Q: The target is the transposase zinc-ribbon domain-containing protein from Reyranella soli.

Target sequence: MEQELNRRTREALAMFADEVSAHRYLERVLWPDGVRCPRCRSGSRVRKLNGASTRAGTYKCYGCRKMFSLLHGTVMSSSHVPAHKWLQAIYLTDGGTRPMRPYHLHRILDVSFKTASSMMRRICEE

Starting minibinder: MKIKDLVPSPEMKEMLKLIVNGEFTQEQVKKYAKFFEGFTSDEIMSILKNMLAANGYSDVDEETLEAFIMMLLDQ

Structure prediction before any mutation:
């Protein structure tokens, strides 16, 4: 049991190690046909922003002249928790021989117990 | 798309069905190699077993998984 949880934890942390790898993964999942502006639906006039002061996963549509996030329209867009920790939480909550508990998740992700509980609730809803 | 469907993603769920079916070609497998860059064969085995179990596939043949992994790494 504890060795299984430890192994699954290492897998989650390795698969979704940082925001860059998480956003690359999410780009493939959310935009399999390429990025599209959520407002005008343009794909050809969108550029990824890579500035040092720009949050990862930020894009600009030059048709609408507005910025948008990869996470737009997801629960992650309104969360202070980084995307890679959300992906880790999803991996850890779904699978294993026993249900994940917020006590273990909050320690693994280094977030508050309240935050871990909220994340688990959102992952299991809908 | 539900948030839980981000991991495994719909594409990864198609991969799991391919493994469960047990008949796959190198061409079919190569499109999934991007998800496992930087992992060893043992790590990939563990990840696939976890994902299969989470999706209700608990009895997948280990030789089938090994063949799939060899094709993934042979990209």
């Amino acid at each position: 049991m504890e060795q299984e949880l430890n192994r699954r934890t290492r897998e989650a942390l390795a698969m979704f190690a940082d925001e860059v790898s998480a956003h690359r993964y999410l780009e493939r999942v959310l935009w399999p046909d390429g990025v599209r502006c959520p407002r005008c639906r343009s794909g050809s006039r969108v550029r990824k922003l890579n500035g040092a002061s720009t949050r990862a996963g930020t894009y600009k549509c030059y048709g609408c002249r507005k910025m948008f996030s990869l996470l737009h329209g997801t629960v992650m867009s309104s969360s202070h928790v980084p995307a890679h920790k959300w992906l880790q939480a999803i991996y850890l909550t779904d699978g294993g021989t026993r249900p994940m508990r917020p006590y273990h998740l909050h320690r693994i992700l280094d977030v508050s117990f309240k935050t871990a509980s909220s994340m688990m609730r959102r992952i299991c809803e809908e | 798309m539900k948030i839980k469907d981000l991991v495994p993603s719909p594409e990864m769920k198609e991969m799991l069905k391919l493994i469960v079916n047990g008949e796959f070609t190198q061409e079919q497998v190569k499109k999934y190699a991007k998800f496992f860059e930087g992992f060893t064969s043992d790590e990939i085995m563990s990840i696939l077993k976890n994902m299969l179990a989470a999706n209700g596939y608990s009895d997948v043949d280990e030789e089938t998984l090994e063949a799939f992994i060899m094709m993934l790494l042979d990209q």

A: Every structure and change in binding discussed here is a prediction, not a measurement.

Q: Binder K4, in helix 1, only grazes target I90 and I123. Can K4->L be regarded as beneficial for predicted binding?

A: No, it is predicted to be detrimental, so the starting design stays. The variant has no reliable placement on the target, leaving it unclear why leucine fails beside two nonpolar residues.

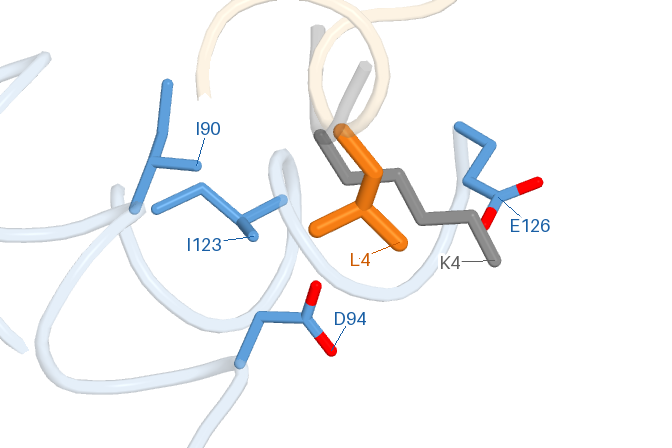
K4->L is shown near target I90 and I123, with the old side chain gray, the new one orange and target residues blue. In every panel, a dashed line is a polar contact in that particular model; the text goes by what most predictions agree on, which may be fewer bonds.

Q: In helix 1, binder I3 rests against target V75, W86, I90 and I123, and binder V7 against target F16, Y25, L87, I90 and Y91. With I3->L and V7->A, would you expect a stronger or weaker binder?

A: Weaker, by prediction, with an uncertain pose. Alanine may underfill this hydrophobic patch, or leucine's different branching may fit poorly; the two effects cannot be separated.

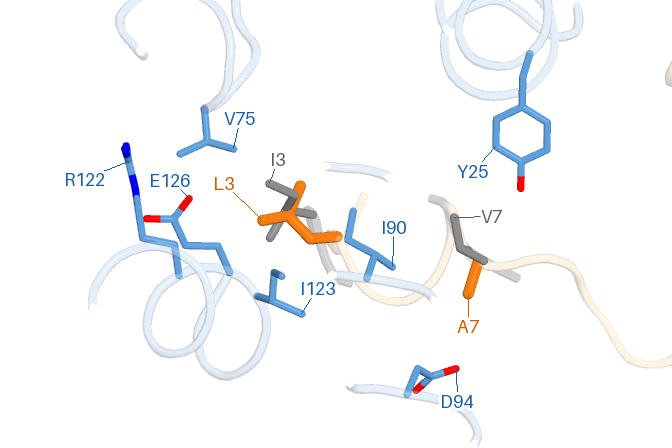
I3->L and V7->A are shown with target Y25, V75, I90 and I123.

Q: Binder loop residue F39 lies against target A14 and M15. Is the F39->I variant expected to bind worse?

A: Yes, it is predicted to bind worse, and no dependable pose emerges. Isoleucine is still hydrophobic, but its branch next to the backbone may suit this loop poorly.

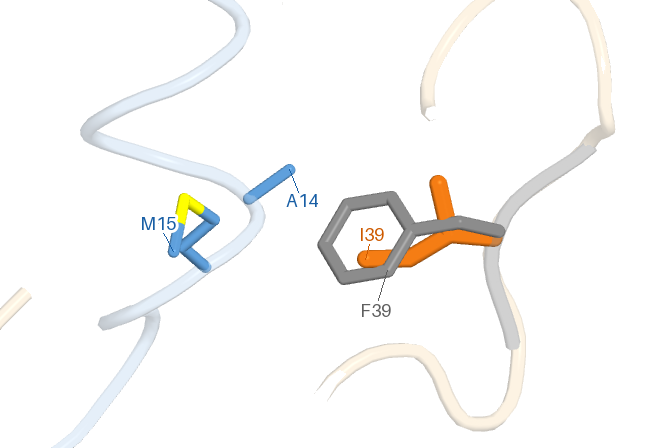
F39->I is overlaid on the earlier pose beside target A14 and M15.

Q: Binder A54, in helix 4, touches target D94. Does A54->F cost us anything in predicted binding?

A: Yes, some predicted binding is lost, and the placement is uncertain. A bulky aromatic ring may be hard to accommodate beside a charged aspartate.

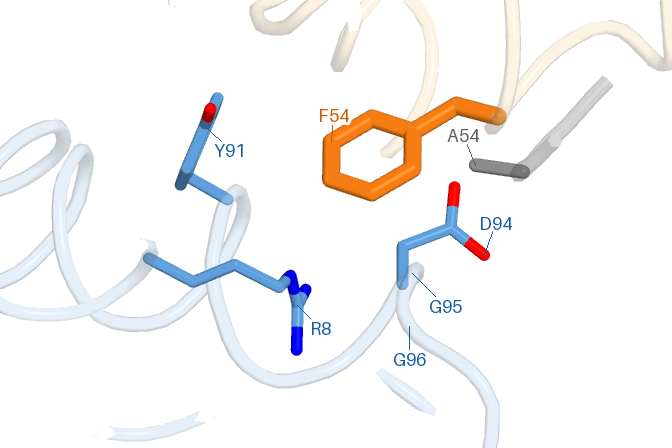
A54->F is shown with target R8, Y91, D94 and G95.

Q: Binder F35, in helix 3, leans on target Y25 and R28. Is F35->E beneficial for modelled engagement?

A: No, it is modelled as detrimental, without a settled pose. Glutamate could in principle pair with arginine, but probably cannot replace a ring's broad contact with both side chains.

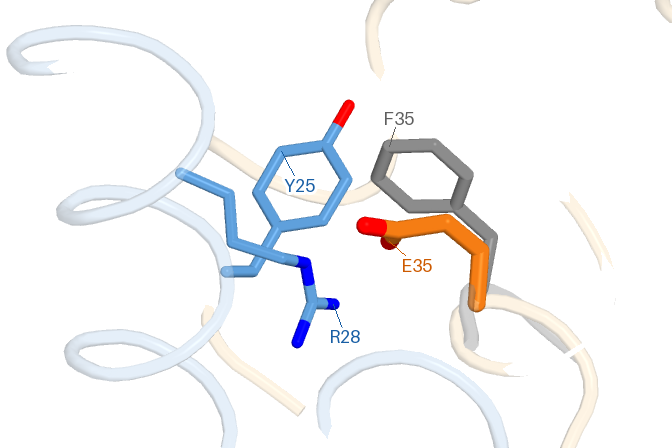
F35->E is overlaid on the earlier pose beside target Y25 and R28.

Q: Binder L6, in helix 1, makes a backbone hydrogen bond to target Y25 and nestles against target L26, L87 and I90. Binder S46, in helix 4, hydrogen-bonds to target R7 and E11. With L6->V and S46->H, is the predicted binding stronger or weaker?

A: Weaker in the prediction, so the starting design still stands. The new contacts are uncertain. Valine may reach too little of the hydrophobic patch, or histidine may disrupt serine's hydrogen bonds.

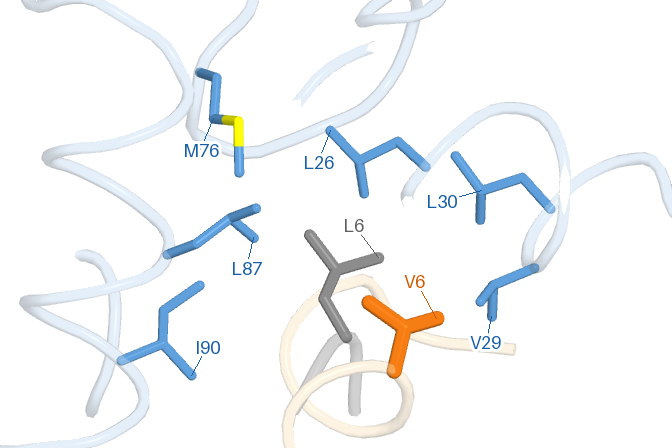
L6->V is shown with target L26, L87 and I90.

Q: Binder K34, in helix 3, brushes target R28. Is the K34->P variant expected to bind worse?

A: No, it is predicted to bind better and becomes the best design so far. Proline also only brushes target R28, so contacts do not explain the gain. Removing a positive charge near arginine, or stiffening the backbone, may help.

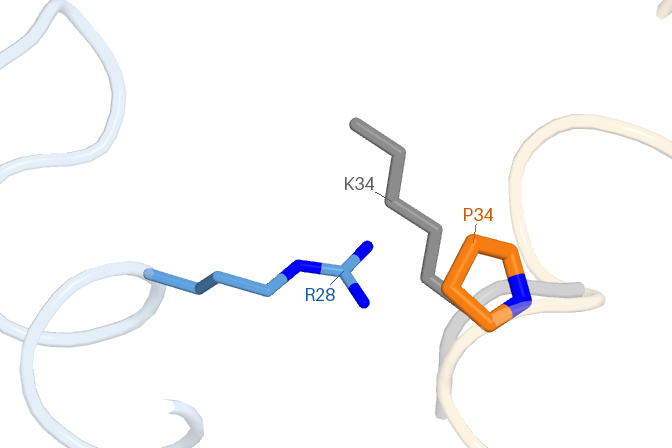
K34->P is shown beside target R28.

Q: Binder M12, in helix 2, now lightly touches target Y25. Does M12->H cost any predicted binding?

A: Yes, the predicted loss is large, with no reliable pose. So light a contact hardly explains this; perhaps methionine supports the binder's own fold better than the more polar histidine.

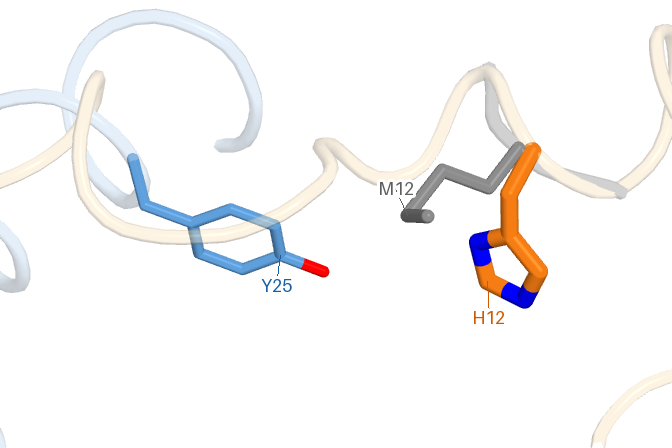
M12->H is overlaid on the earlier pose beside target Y25.

Q: Binder Q26, in helix 3, has no lasting target contact, while binder M51, in helix 4, rests on target Y91. Can Q26->K with M51->R be regarded as beneficial?

A: No, the pair is predicted to be strongly detrimental here. Both add positive charge, but without a trustworthy pose the cause is unclear, and neither can be singled out.

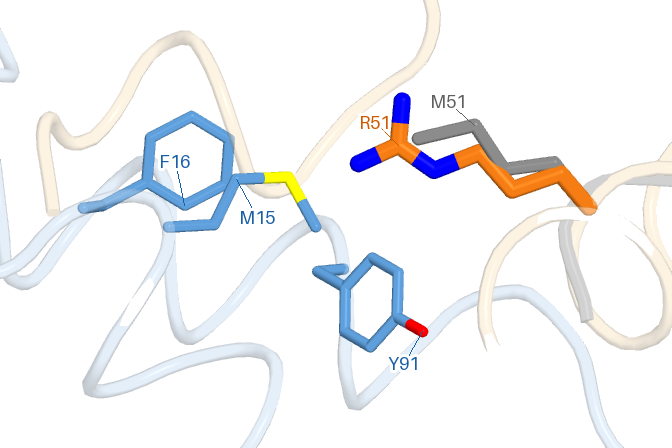
M51->R is overlaid on the earlier pose near target M15, F16 and Y91.

Q: Binder loop residue P8 skims target Y25. With P8->N, would you expect a stronger or weaker binder?

A: Far weaker, by prediction, and its placement is unresolved. In this version of the binder, the loop may depend on proline's rigidity.

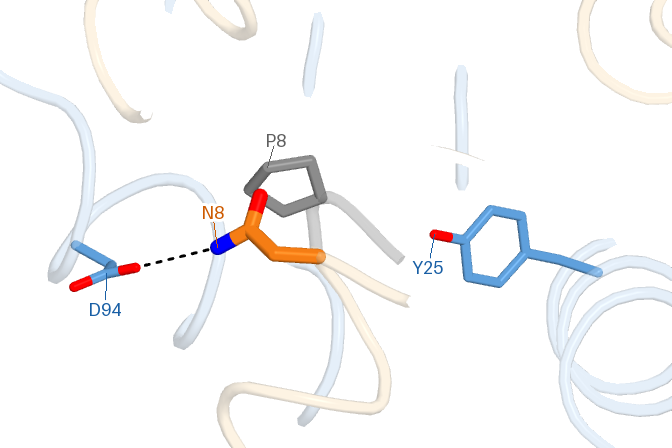
P8->N is shown with target Y25 and D94.

Q: Binder E11, in helix 2, forms a salt bridge with target R28, and binder I47, in helix 4, sits against target E11 and M15. Is the variant with E11->I and I47->Q expected to bind worse?

A: Yes, far worse in the prediction, with no clear pose. One replacement removes a charge partner and the other makes a nonpolar contact residue polar; either could be responsible.

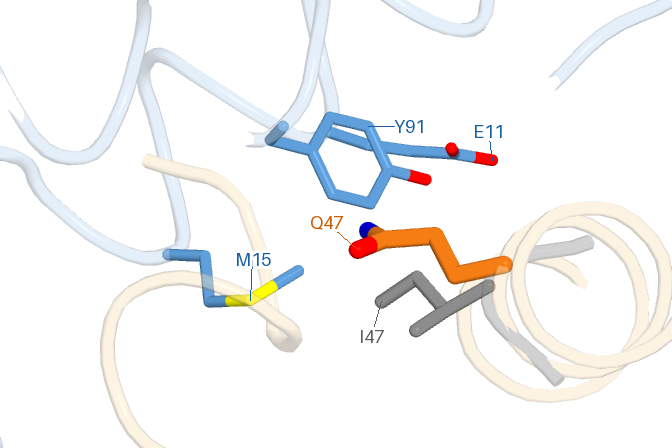
I47->Q is overlaid on the earlier pose near target E11, M15 and Y91.

Q: Binder N50, in helix 4, touches and hydrogen-bonds to target Y91. Does N50->Q cost us anything in computed binding?

A: Yes, much computed binding is lost, and the pose is doubtful. Glutamine keeps the amide, but its extra carbon may push that group out of hydrogen-bonding position.

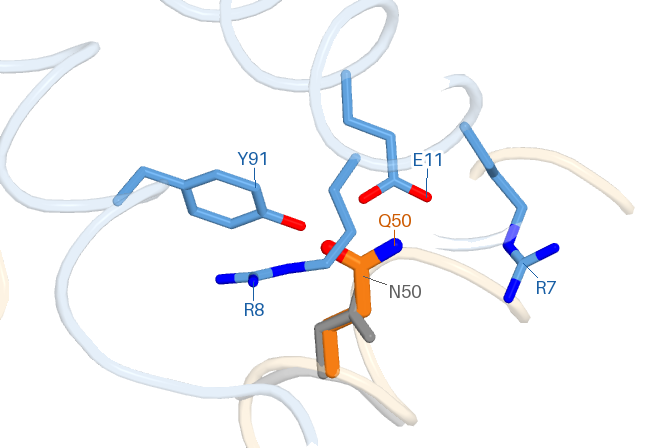
N50->Q is overlaid on the earlier pose near target R8, E11 and Y91.

Q: Binder L6 still has its backbone bond to target Y25 and its contacts with target L26, L87 and I90. Is L6->T beneficial for predicted engagement?

A: No, it is predicted to be highly detrimental, with no dependable placement. Threonine, like valine, is shorter than leucine, and its hydroxyl probably suits this oily patch poorly. Only K34->P is carried forward so far.

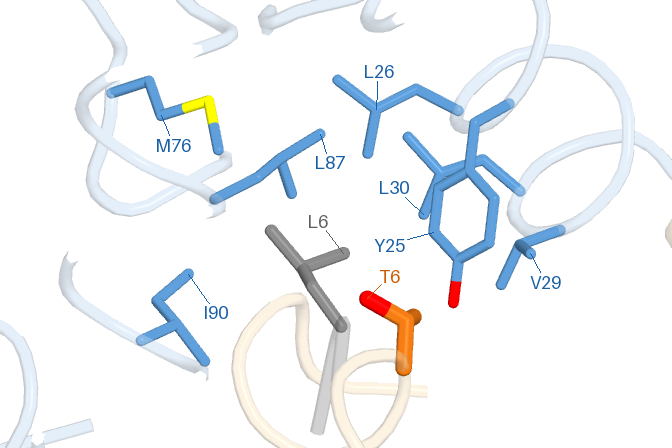
L6->T is shown with target Y25, L26, L87 and I90.

Q: Binder P8 skims target Y25, and binder F39 covers target A14 and M15. With P8->N and F39->L together, would you expect a stronger or weaker binder?

A: Stronger, by prediction, making this the best design so far. Binder N8 grazes target D94, and binder L39 rests on target A14. Binder I3 trades target W86 for R122, binder V7 gains a backbone hydrogen bond to target Y25, and binder P34 settles against target R28, while binder L6 loses target L26 and L87. Since P8->N alone is harmful, leucine may allow a shifted fit that accommodates it, though F39->L is never tried alone.

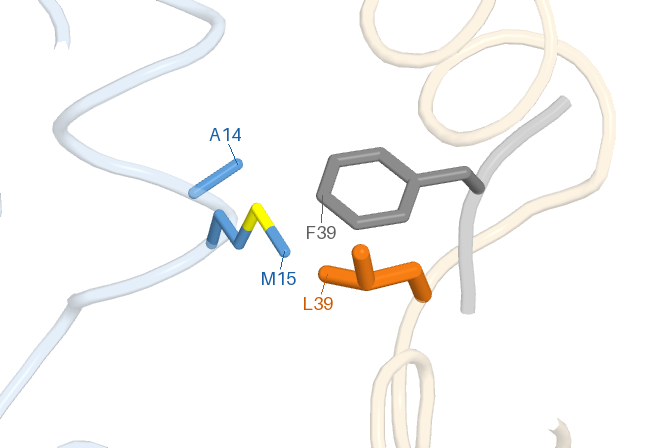
F39->L is shown beside target A14 and M15.

Q: Binder I47 contacts target E11 and M15. Is the I47->V variant expected to bind worse?

A: Yes, it is modelled as worse and is not kept. Valine retains target E11 but loses M15, suggesting that isoleucine's extra carbon provides useful nonpolar contact.

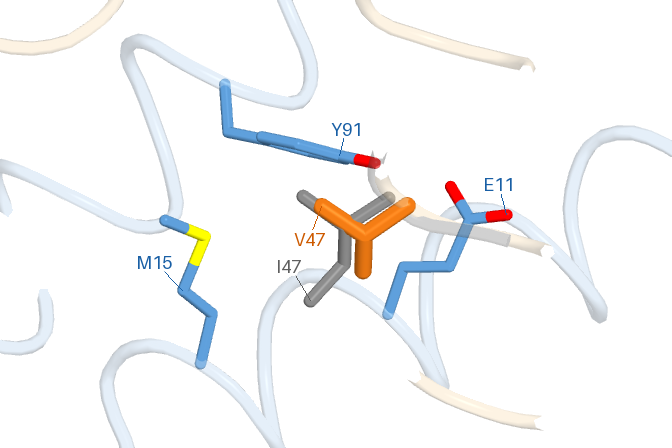
I47->V is shown with target E11, M15 and Y91.

Q: Binder M51 now has no consistent target contact. Does M51->R alone cost any predicted binding?

A: No, it gains predicted binding and is kept. Arginine lies against target Y91, forms a salt bridge with target D94 and hydrogen-bonds to that residue's backbone. Its reach and charge probably explain the gain.

Elsewhere, binder N8 gains a hydrogen bond to target D94, and binder L6 regains target L26. Binder V7 loses target L87 and its bond to target Y25, and binder N50 loses a hydrogen bond to target R8.

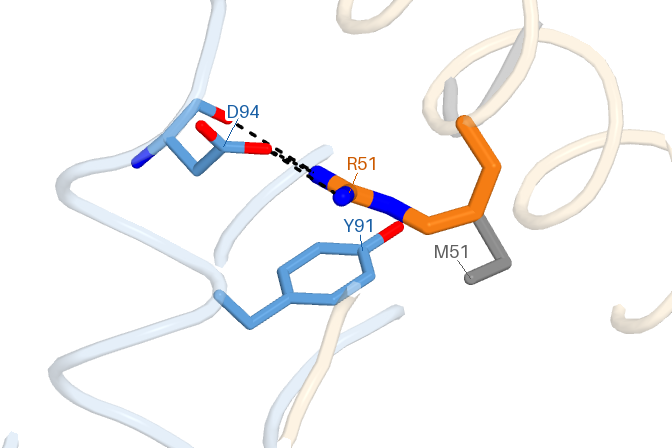
M51->R is shown beside target Y91 and D94.

Q: Binder Q26 still makes no regular contact with the target. Can Q26->K be regarded as beneficial?

A: Yes, it is predicted to be beneficial and joins the best design so far. Lysine makes no lasting contact either, although binder E43 now meets target A14, so the effect may be indirect. Q26->K and M51->R, harmful together earlier, each help with binder N8 and L39 present, which suggests that their value depends on the surrounding sequence.

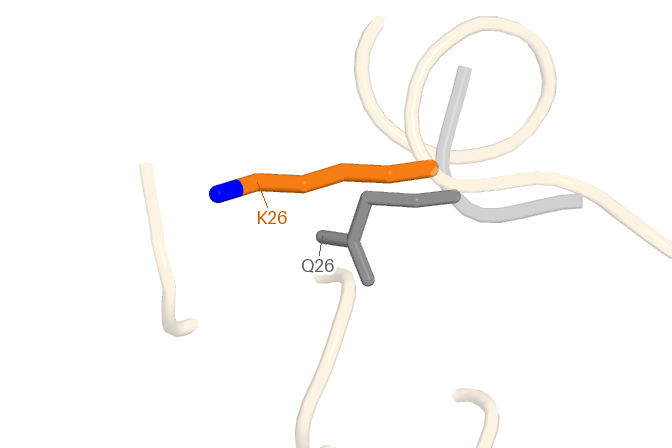
Q26->K is shown with no target residue close enough to draw.

Q: Binder M12 grazes target M15 and Y25, while binder I47 rests on target E11 and M15. With M12->H and I47->V, would you expect a stronger or weaker binder?

A: Far weaker in the prediction, so neither is kept. Histidine presses against target Y25 and valine retains both contacts, but binder L6 loses target I90 and binder E43 loses target A14. Each replacement is also unfavorable alone, and together they may disturb the wider fit.

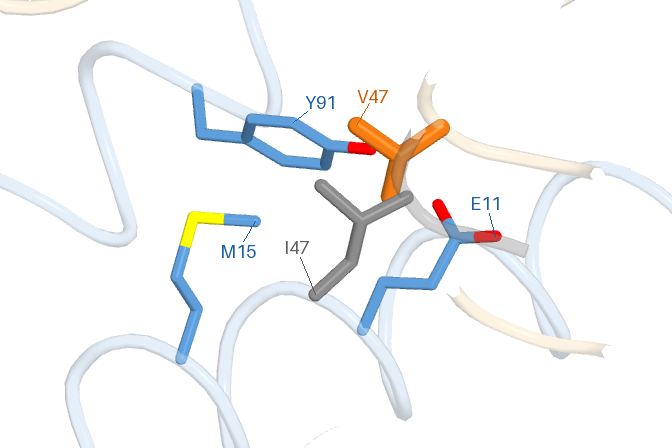
I47->V is shown near target E11, M15 and Y91.

Q: Which design is best overall?

A: The one carrying P8->N, Q26->K, K34->P, F39->L and M51->R. It is predicted to bind far better than the start, with a confidently modelled interface.

Final sequence: MKIKDLVNSPEMKEMLKLIVNGEFTKEQVKKYAPFFEGLTSDEIMSILKNRLAANGYSDVDEETLEAFIMMLLDQ

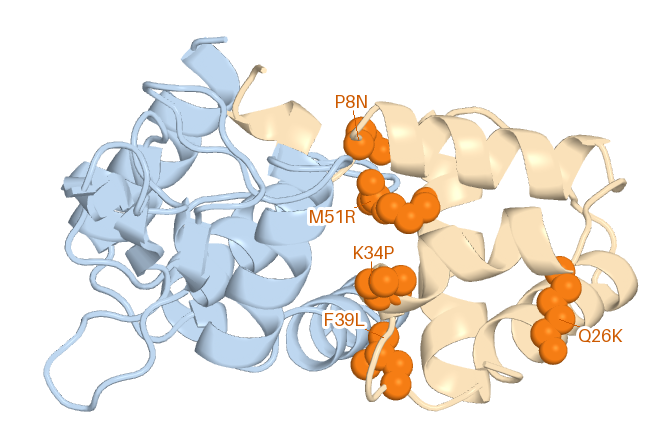
The final complex shows the target in pale blue, the binder in pale orange and the changed side chains as orange spheres.

Q: What does this target want from a binder?

A: The predictions favor hydrophobic binder residues I3, L6 and V7 against the patch around target I90, an aromatic binder F35 against target Y25 and R28, and nonpolar binder L39 and I47 around target M15. Near target Y91 and D94, they favor well-placed polar groups: the short amide of binder N50, the long, positive binder R51, and binder N8 when accompanied by L39. They also favor binder P34 beside target R28 and, in this setting, binder K26, for less clear reasons.

They disfavor shorter or polar side chains at binder positions 6 and 47, along with leucine at 4, histidine at 12, glutamate at 35, isoleucine at 39, glutamine at 50 and phenylalanine at 54.